Target, protein S100 from Percomorphaceae: MPELFTAVAILSGCFKKYAGTDGDPNTLSKAELKKLLQTEFEGLLSKGNDNKEVDRFFEALDQDKNGKVDFVEFSTLVITLGMALNDCPK

Starting minibinder: SPSKAWVVRLSLAYLEELAFLRRHPGRRAESLARFRASLRRIRASLSDPDIIAATVRTARRFARQLAIQTGDPSLERDFRRVIYDAFGIPQ

Predicted structure:
């Protein structure tokens, strides 16, 4: 089963699914990132602090402070999470 | 899964400090204090020794990446000290 290409396609499709809701299909707004994190990482965000964590993620990823996160910036989040998951116990 | 929440929290803490230190390289003490506080909150939420060990391993990798991505090798040592302090590991 050729899983690597499928994973990349899913990642790209996931970005596009959320990025296309506000009119610019190439970037995530803060609202779109919030929906992505809440939907795709349900149960992993801190209870009662979801909005704070999303704000902090957005600020950390939006390097040029234009209020948007492009695919390259989003991929930094994905790679960072992957580094941590590689250390997870089975 | 609640057992993987540490992945998101630790990743956030790292990304936040990377972005901060890129913009404010001279404000290391503030970065270290914020990271320590984040790690103590993460530590307080963990009880499984295997997850605690994984969290420490990942945090050390992030400390190394922080030094690489900022070009300041001394940051790895400083952030490692904070990790060991937050997790009660002797150094």
């Amino acid at each position: 089963m050729p899983e690597l290409f499928t994973a990349v396609a899913i990642l790209s499709g996931c970005f596009k699914k959320y990025a296309g809701t506000d009119g610019d299909p190439n970037t995530l707004s803060k609202a779109e990132l919030k929906k992505l994190l809440q939907t795709e990482f349900e149960g992993l965000l801190s209870k009662g602090n979801d909005n704070k964590e999303v704000d902090r993620f957005f600020e950390a990823l939006d390097q040029d402070k234009n209020g948007k996160v492009d695919f390259v910036e989003f991929s930094t989040l994905v790679i960072t999470l992957g580094m941590a998951l590689n250390d997870c116990p089975k | 899964s609640p057992s993987k929440a540490w992945v998101v929290r630790l990743s956030l803490a790292y990304l936040e400090e990377l972005a901060f230190l890129r913009r404010h390289p001279g404000r290391r003490a503030e970065s270290l204090a914020r990271f320590r506080a984040s790690l103590r909150r993460i530590r307080a939420s963990l009880s499984d020794p295997d997850i605690i060990a994984a969290t420490v391993r990942t945090a050390r990798r992030f400390a190394r990446q922080l030094a690489i991505q900022t070009g300041d090798p001394s940051l790895e040592r400083d952030f490692r000290r904070v990790i060991y302090d937050a997790f009660g590991i002797p150094q």

All structures and binding outcomes described here are computational predictions, not measurements.

## Round 1

The Leu12His + Ile51Gly variant is predicted to bind worse than the starting design, which remains the reference. In binder helix 1, His12 keeps leucine's contacts with target Arg56 and Phe57 but loses Glu53, and binder Glu16 loses its salt bridge to target Arg56. In helix 3, Gly51 scarcely reaches target Pro89. Poorer packing at either site could be responsible.

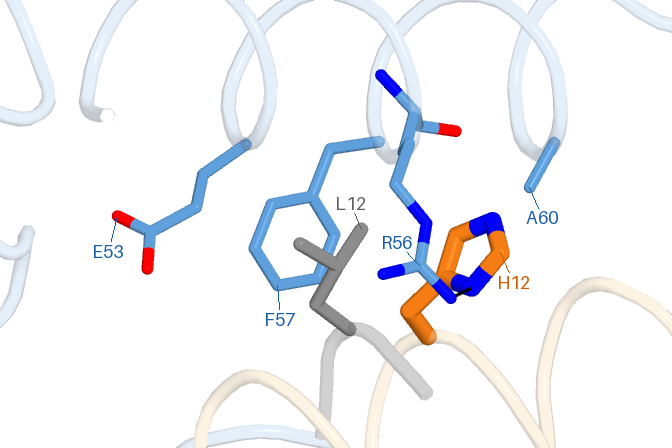
Leu12His beside target Glu53, Arg56 and Phe57, with the old side chain gray, the new one orange and target residues blue. Each close-up shows one of several predicted models, with close polar atoms joined by dashes; a bond that most other predictions lack is treated as absent in the text.

## Round 2

With Leu12Val + Glu16Ser present, the binder's hold is predicted to loosen. The shorter Val12 retains only target Phe57, and Ser16 cannot form glutamate's salt bridge to target Arg56. Both substitutions withdraw from the same arginine, a plausible source of the loss.

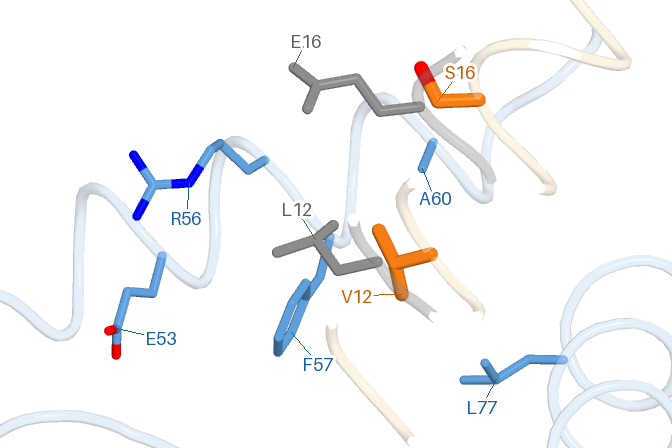
Leu12Val + Glu16Ser with target Glu53, Arg56, Phe57 and Ala60.

## Round 3

Val8Leu + Gln65Tyr has a roughly neutral influence on predicted binding and is not retained. In helix 1, Leu8 adds target Phe41 and Leu45 to valine's contacts with Leu44 and Phe57. In helix 3, Tyr65 rests against target Met83 as glutamine does. The wider hydrophobic contact brings no evident net benefit.

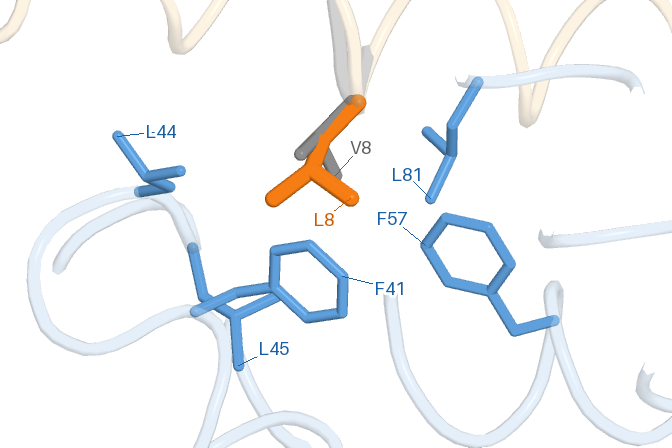
Val8Leu among target Phe41, Leu44, Leu45 and Phe57.

## Round 4

The Ala54Phe + Arg57Met variant is predicted to bind about as well as the reference, which stands. In helix 3, Phe54 keeps target Pro89 and exchanges Asp87 for Cys88. Met57 replaces arginine's salt bridge and backbone hydrogen bond to target Asp87 with simple packing, suggesting that those bonds are dispensable or that the phenylalanine compensates.

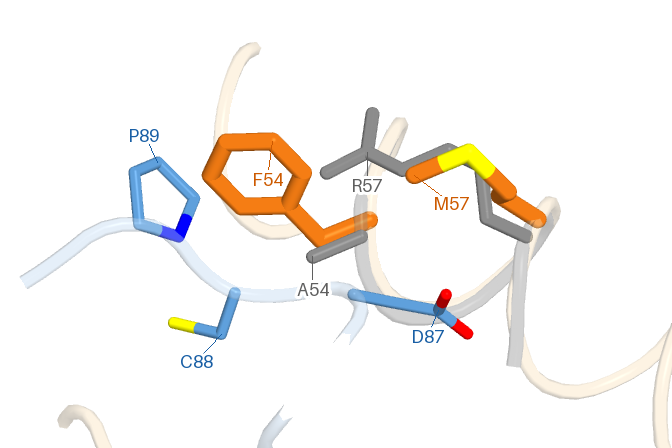
Ala54Phe + Arg57Met beside target Asp87, Cys88 and Pro89.

## Round 5

With Leu12Tyr + Thr58His present, the binder's hold is expected to loosen greatly. In the reference, binder Leu12 lies against target Glu53, Arg56 and Phe57, while Thr58 in helix 3 contacts target Ala84 and hydrogen-bonds to Asp87. The larger rings may not fit, but the variant cannot be placed reliably on the target, so its contacts are unknown.

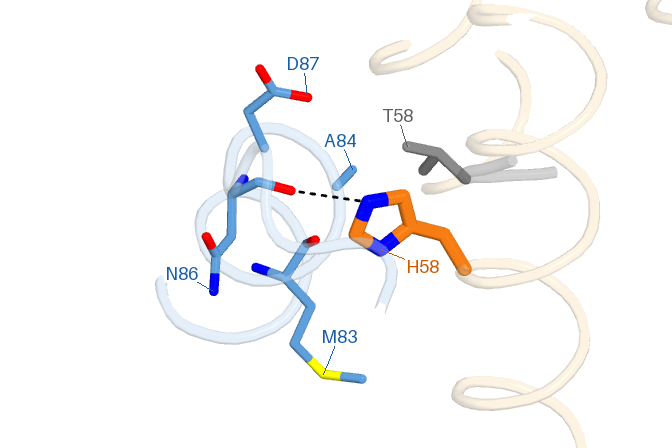
Thr58His with target Met83, Ala84 and Asp87.

## Round 6

Ser11Glu + Gln65Asn at the interface is predicted to disfavor binding. Ser11 in helix 1 only grazes the target, whereas Glu11 hydrogen-bonds to target Thr80 and packs against it and Leu81. Binder Leu15 loses target Thr80, while Asn65 preserves the contact with target Met83. Placing a charge in these largely nonpolar surroundings may cost more than the hydrogen bond returns.

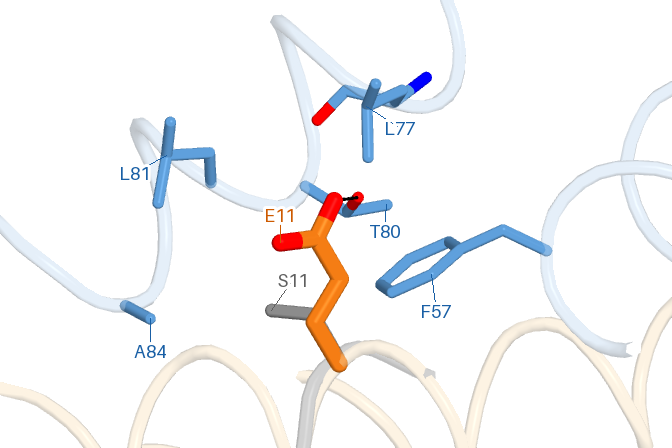
Ser11Glu near target Thr80, Leu81 and Ala84.

## Round 7

The Ser11Asn + Arg41Lys variant is predicted to bind worse. Asn11 hydrogen-bonds to the side chain and backbone of target Thr80, but binder Leu15 again loses that residue. Position 41, in helix 2, has no stable target contact in either form. Since asparagine is neutral, crowding by a larger polar group may explain both position 11 results better than charge does.

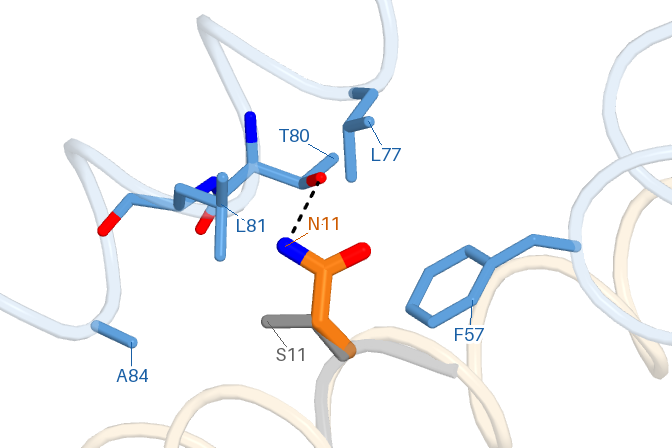
Ser11Asn near target Thr80, Leu81 and Ala84.

## Round 8

Provided Ala19Lys + Phe62Tyr is present, the binder's hold is predicted to tighten, and this variant becomes the reference. Lys19 in helix 1 keeps alanine's contact with target Ala60 and hydrogen-bonds to the backbone of Glu59 and Asp62. Tyr62 in helix 3 preserves ring packing against target Thr80 and Met83 and adds a hydrogen bond to the Thr80 backbone.

Elsewhere, binder Ser1 gains a backbone hydrogen bond with target Gly43, and binder Leu15 loses target Leu77. Both substitutions add polar bonds while keeping their own packing, which probably helps, although neither can be credited alone.

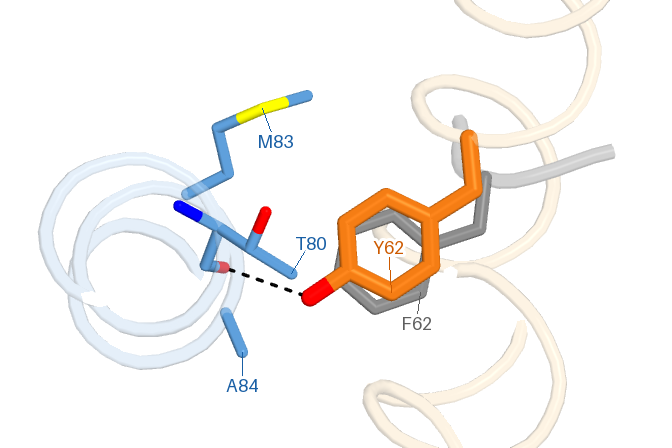
Phe62Tyr against target Thr80, Met83 and Ala84.

## Round 9

Lys19Ala + Arg23Tyr in helix 1 is predicted to disfavor binding strongly. Ala19 gives up the bonds to the backbone of target Glu59 and Asp62. Tyr23 removes a positive charge beside target Lys65 and bonds to the Gln63 backbone, apparently without compensating. This suggests that Lys19 matters, though a penalty from the tyrosine cannot be excluded.

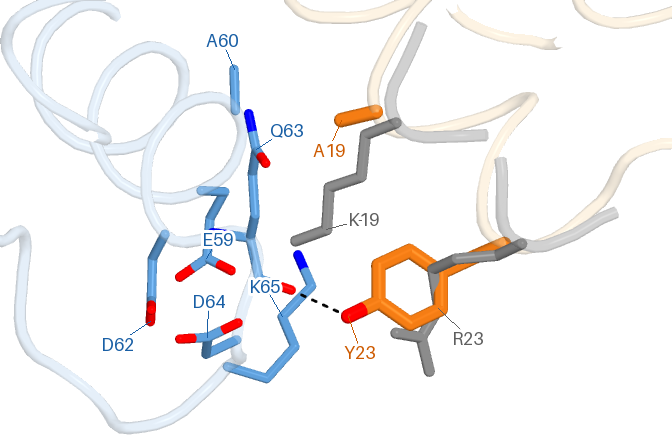
Lys19Ala + Arg23Tyr with target Glu59, Asp62, Gln63 and Lys65.

## Round 10

The Leu12Arg + Arg61Lys variant is predicted to bind worse. Arg12 still contacts target Arg56 and Phe57 but brings a like charge close to Arg56. In helix 3, Lys61 keeps the salt bridge to target Asp87 while losing arginine's packing against it and Met83. Repulsion and reduced packing may both contribute.

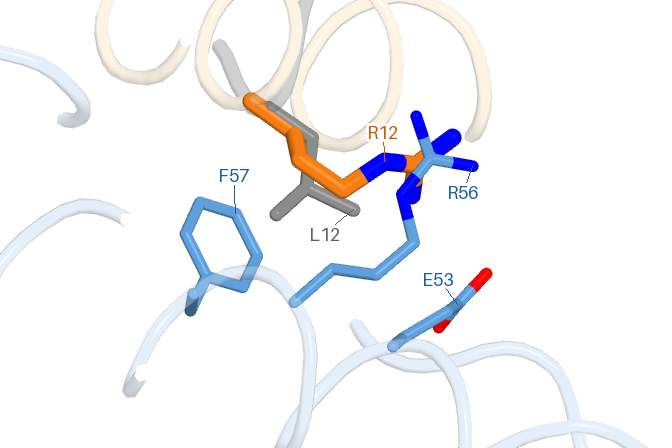
Leu12Arg beside target Glu53, Arg56 and Phe57.

## Round 11

With Arg57Thr + Arg61Ser present, the binder's hold is expected to tighten, and the pair joins the reference. Both arginines' salt bridges to target Asp87 disappear: Thr57 simply rests against that residue, and Ser61 only brushes target Met83. Binder Lys4 gains contact with target Cys88. The contacts do not readily explain the gain, although exposed salt bridges often contribute little.

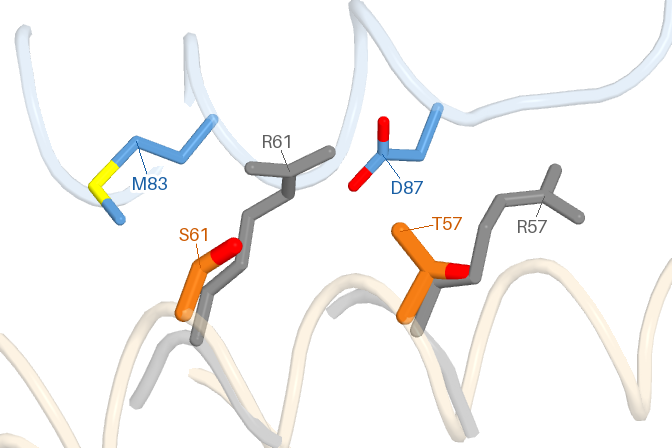
Arg57Thr + Arg61Ser with target Met83 and Asp87.

## Round 12

Ala54Val + Thr57Ile within the binding region strongly disfavors modelled binding. Val54 adds target Pro89 to its Asp87 contact, but Ile57 largely disengages from target Asp87. Binder Asp50 and Lys4 lose target Pro89 and Cys88, respectively. The added bulk may shift how helix 3 sits.

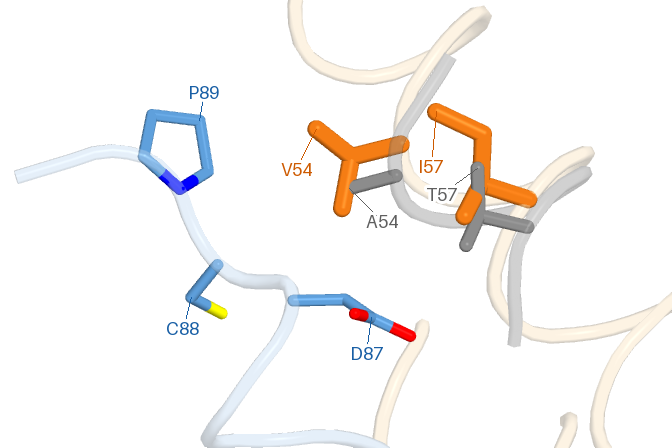
Ala54Val + Thr57Ile beside target Asp87, Cys88 and Pro89.

## Round 13

The Arg23Asn + Leu75Ile variant is predicted to bind better and becomes the reference. Binder Arg23 hydrogen-bonds to the backbone of target Gln63 but lies near the like-charged Lys65, whereas Asn23 makes no persistent contact. Relief of repulsion is plausible, although removing this charge does not rescue the round 9 variant. Position 75 in helix 4 stays off the interface but could act through the fold.

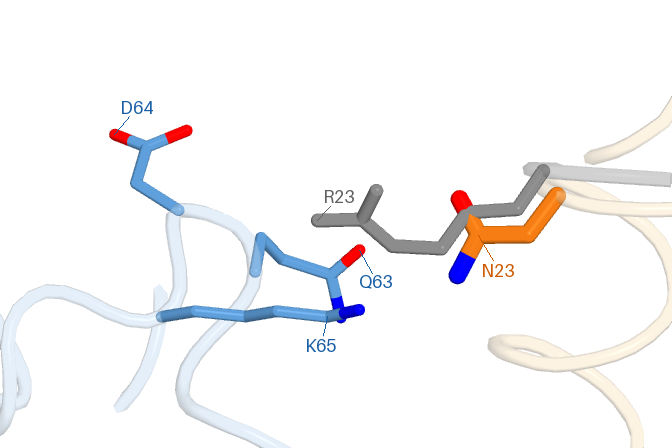
Arg23Asn with target Gln63, Asp64 and Lys65.

## Round 14

With Ser1Arg + Leu12Tyr present, the binder's hold is predicted to loosen sharply. At the binder's N-terminus, Arg1 loses serine's backbone hydrogen bond with target Gly43. Tyr12 exchanges target Glu53 for Ala60, and the salt bridge from binder Glu16 to target Arg56 breaks. Together with round 5, this suggests that tyrosine is too large here, though neither round isolates it.

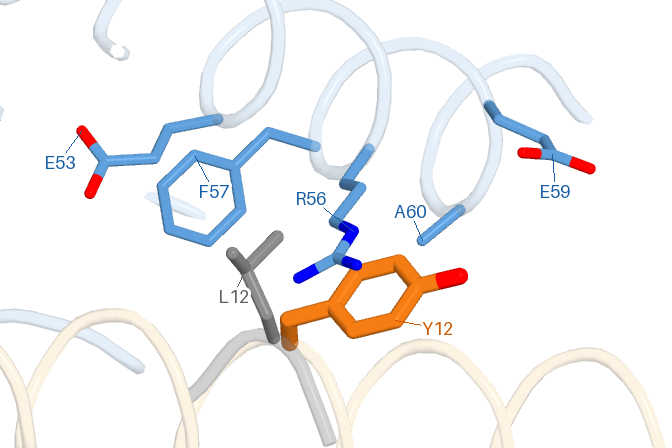
Leu12Tyr among target Glu53, Arg56, Phe57 and Ala60.

## Round 15

Asp50Leu + Thr57Ile in helix 3 is computed to disfavor binding strongly. Leu50 and Ile57 touch target Pro89 and Asp87, respectively, as their predecessors do, while binder Lys4 loses target Leu85. These small changes do not explain so large a decline, but Thr57Ile is shared with round 12 and is therefore suspect.

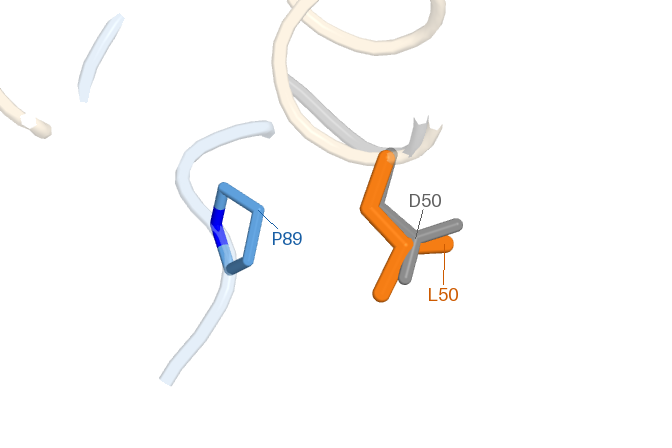
Asp50Leu beside target Pro89.

## Round 16

The Trp6Ser + Ser11Thr variant is predicted to bind far worse. Trp6 in helix 1 covers target Ala84 and Cys88, contacts that serine cannot maintain. Thr11 gains packing against target Thr80 and Leu81, but binder Ser1 and Lys4 lose their interactions. Removing the indole ring may unseat the binder's N-terminal end.

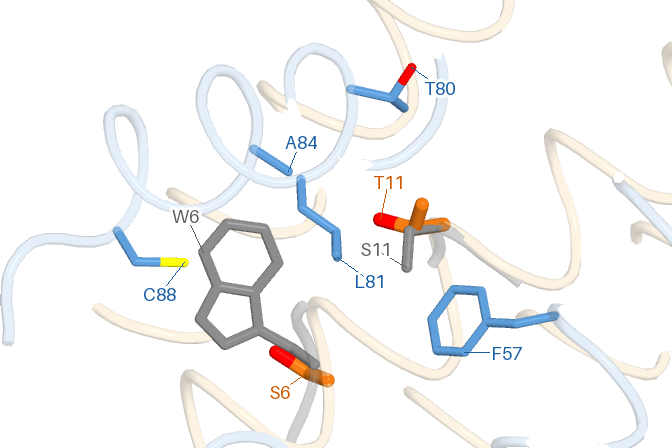
Trp6Ser + Ser11Thr with target Thr80, Leu81, Ala84 and Cys88.

## Round 17

With Leu12Ile + Arg22Met present, the binder's hold is expected to stay about the same, and the reference is kept. Ile12 reproduces leucine's contacts with target Glu53, Arg56 and Phe57, consistent with a site that accepts aliphatic side chains of this size. Met22 in helix 1 gives up only arginine's marginal contact with target Gln63.

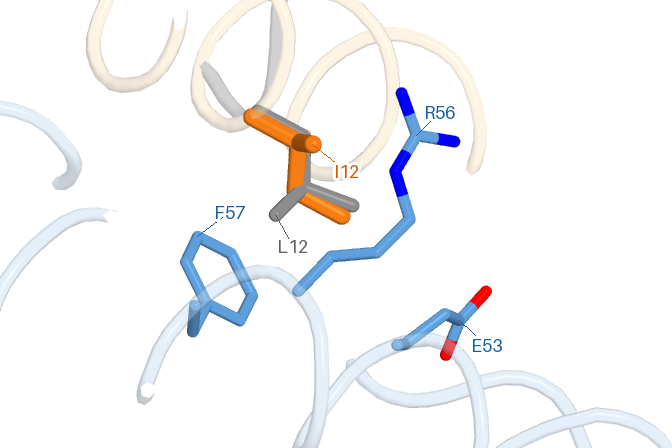
Leu12Ile against target Glu53, Arg56 and Phe57.

## Round 18

Lys4Tyr + Ile51Glu at the interface is predicted to disfavor binding strongly. In the binder's N-terminal loop, Tyr4 adds target Leu44 to lysine's contacts with Leu85 and Cys88, but binder Val7 and Ser1 lose target Leu44 and Gly43, respectively. Glu51 abandons isoleucine's packing against target Pro89. Either the disturbed N-terminus or the lost nonpolar contact could be responsible.

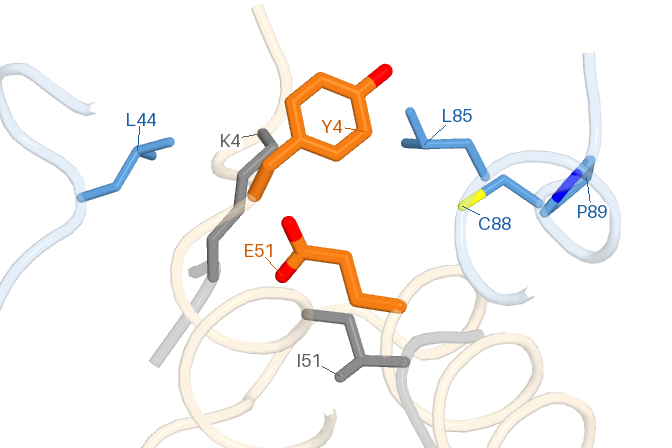
Lys4Tyr + Ile51Glu with target Leu44, Leu85, Cys88 and Pro89.

## Final design and target preferences

The best design is the round 13 reference, which carries Ala19Lys + Arg23Asn + Arg57Thr + Arg61Ser + Phe62Tyr + Leu75Ile. It is predicted to bind far better than the starting design, and its interface is modelled with confidence.

Final sequence: SPSKAWVVRLSLAYLEELKFLRNHPGRRAESLARFRASLRRIRASLSDPDIIAATVTTARSYARQLAIQTGDPSIERDFRRVIYDAFGIPQ

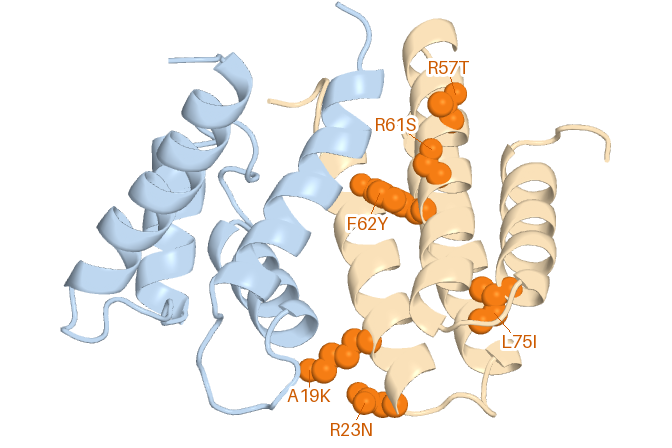
The final complex, with the target pale blue, the binder pale orange and side chains that differ from the start as orange spheres.

The predictions favor a hydrophobic face on binder helix 1: a large aromatic at position 6 over target Ala84 and Cys88, and leucine or isoleucine at 12 against target Phe57. Binder Val7, Val8, Tyr14 and Leu15 extend this face across target Leu44, Phe57, Thr80 and Leu85, while Ile51 in helix 3 meets target Pro89.

The favored polar contacts join binder Glu16 to target Arg56, binder Thr58 to target Asp87, and binder Ser1, Lys19 and Tyr62 to the target backbone. Small polar residues suit binder positions 11, 57 and 61, and neutral asparagine suits 23.

Because substitutions come in pairs, individual effects remain inferences. With that limit, the predictions argue against rings or positive charge at binder position 12, enlargement of Ser11, isoleucine at 57, and loss of Trp6, Lys19 or Ile51.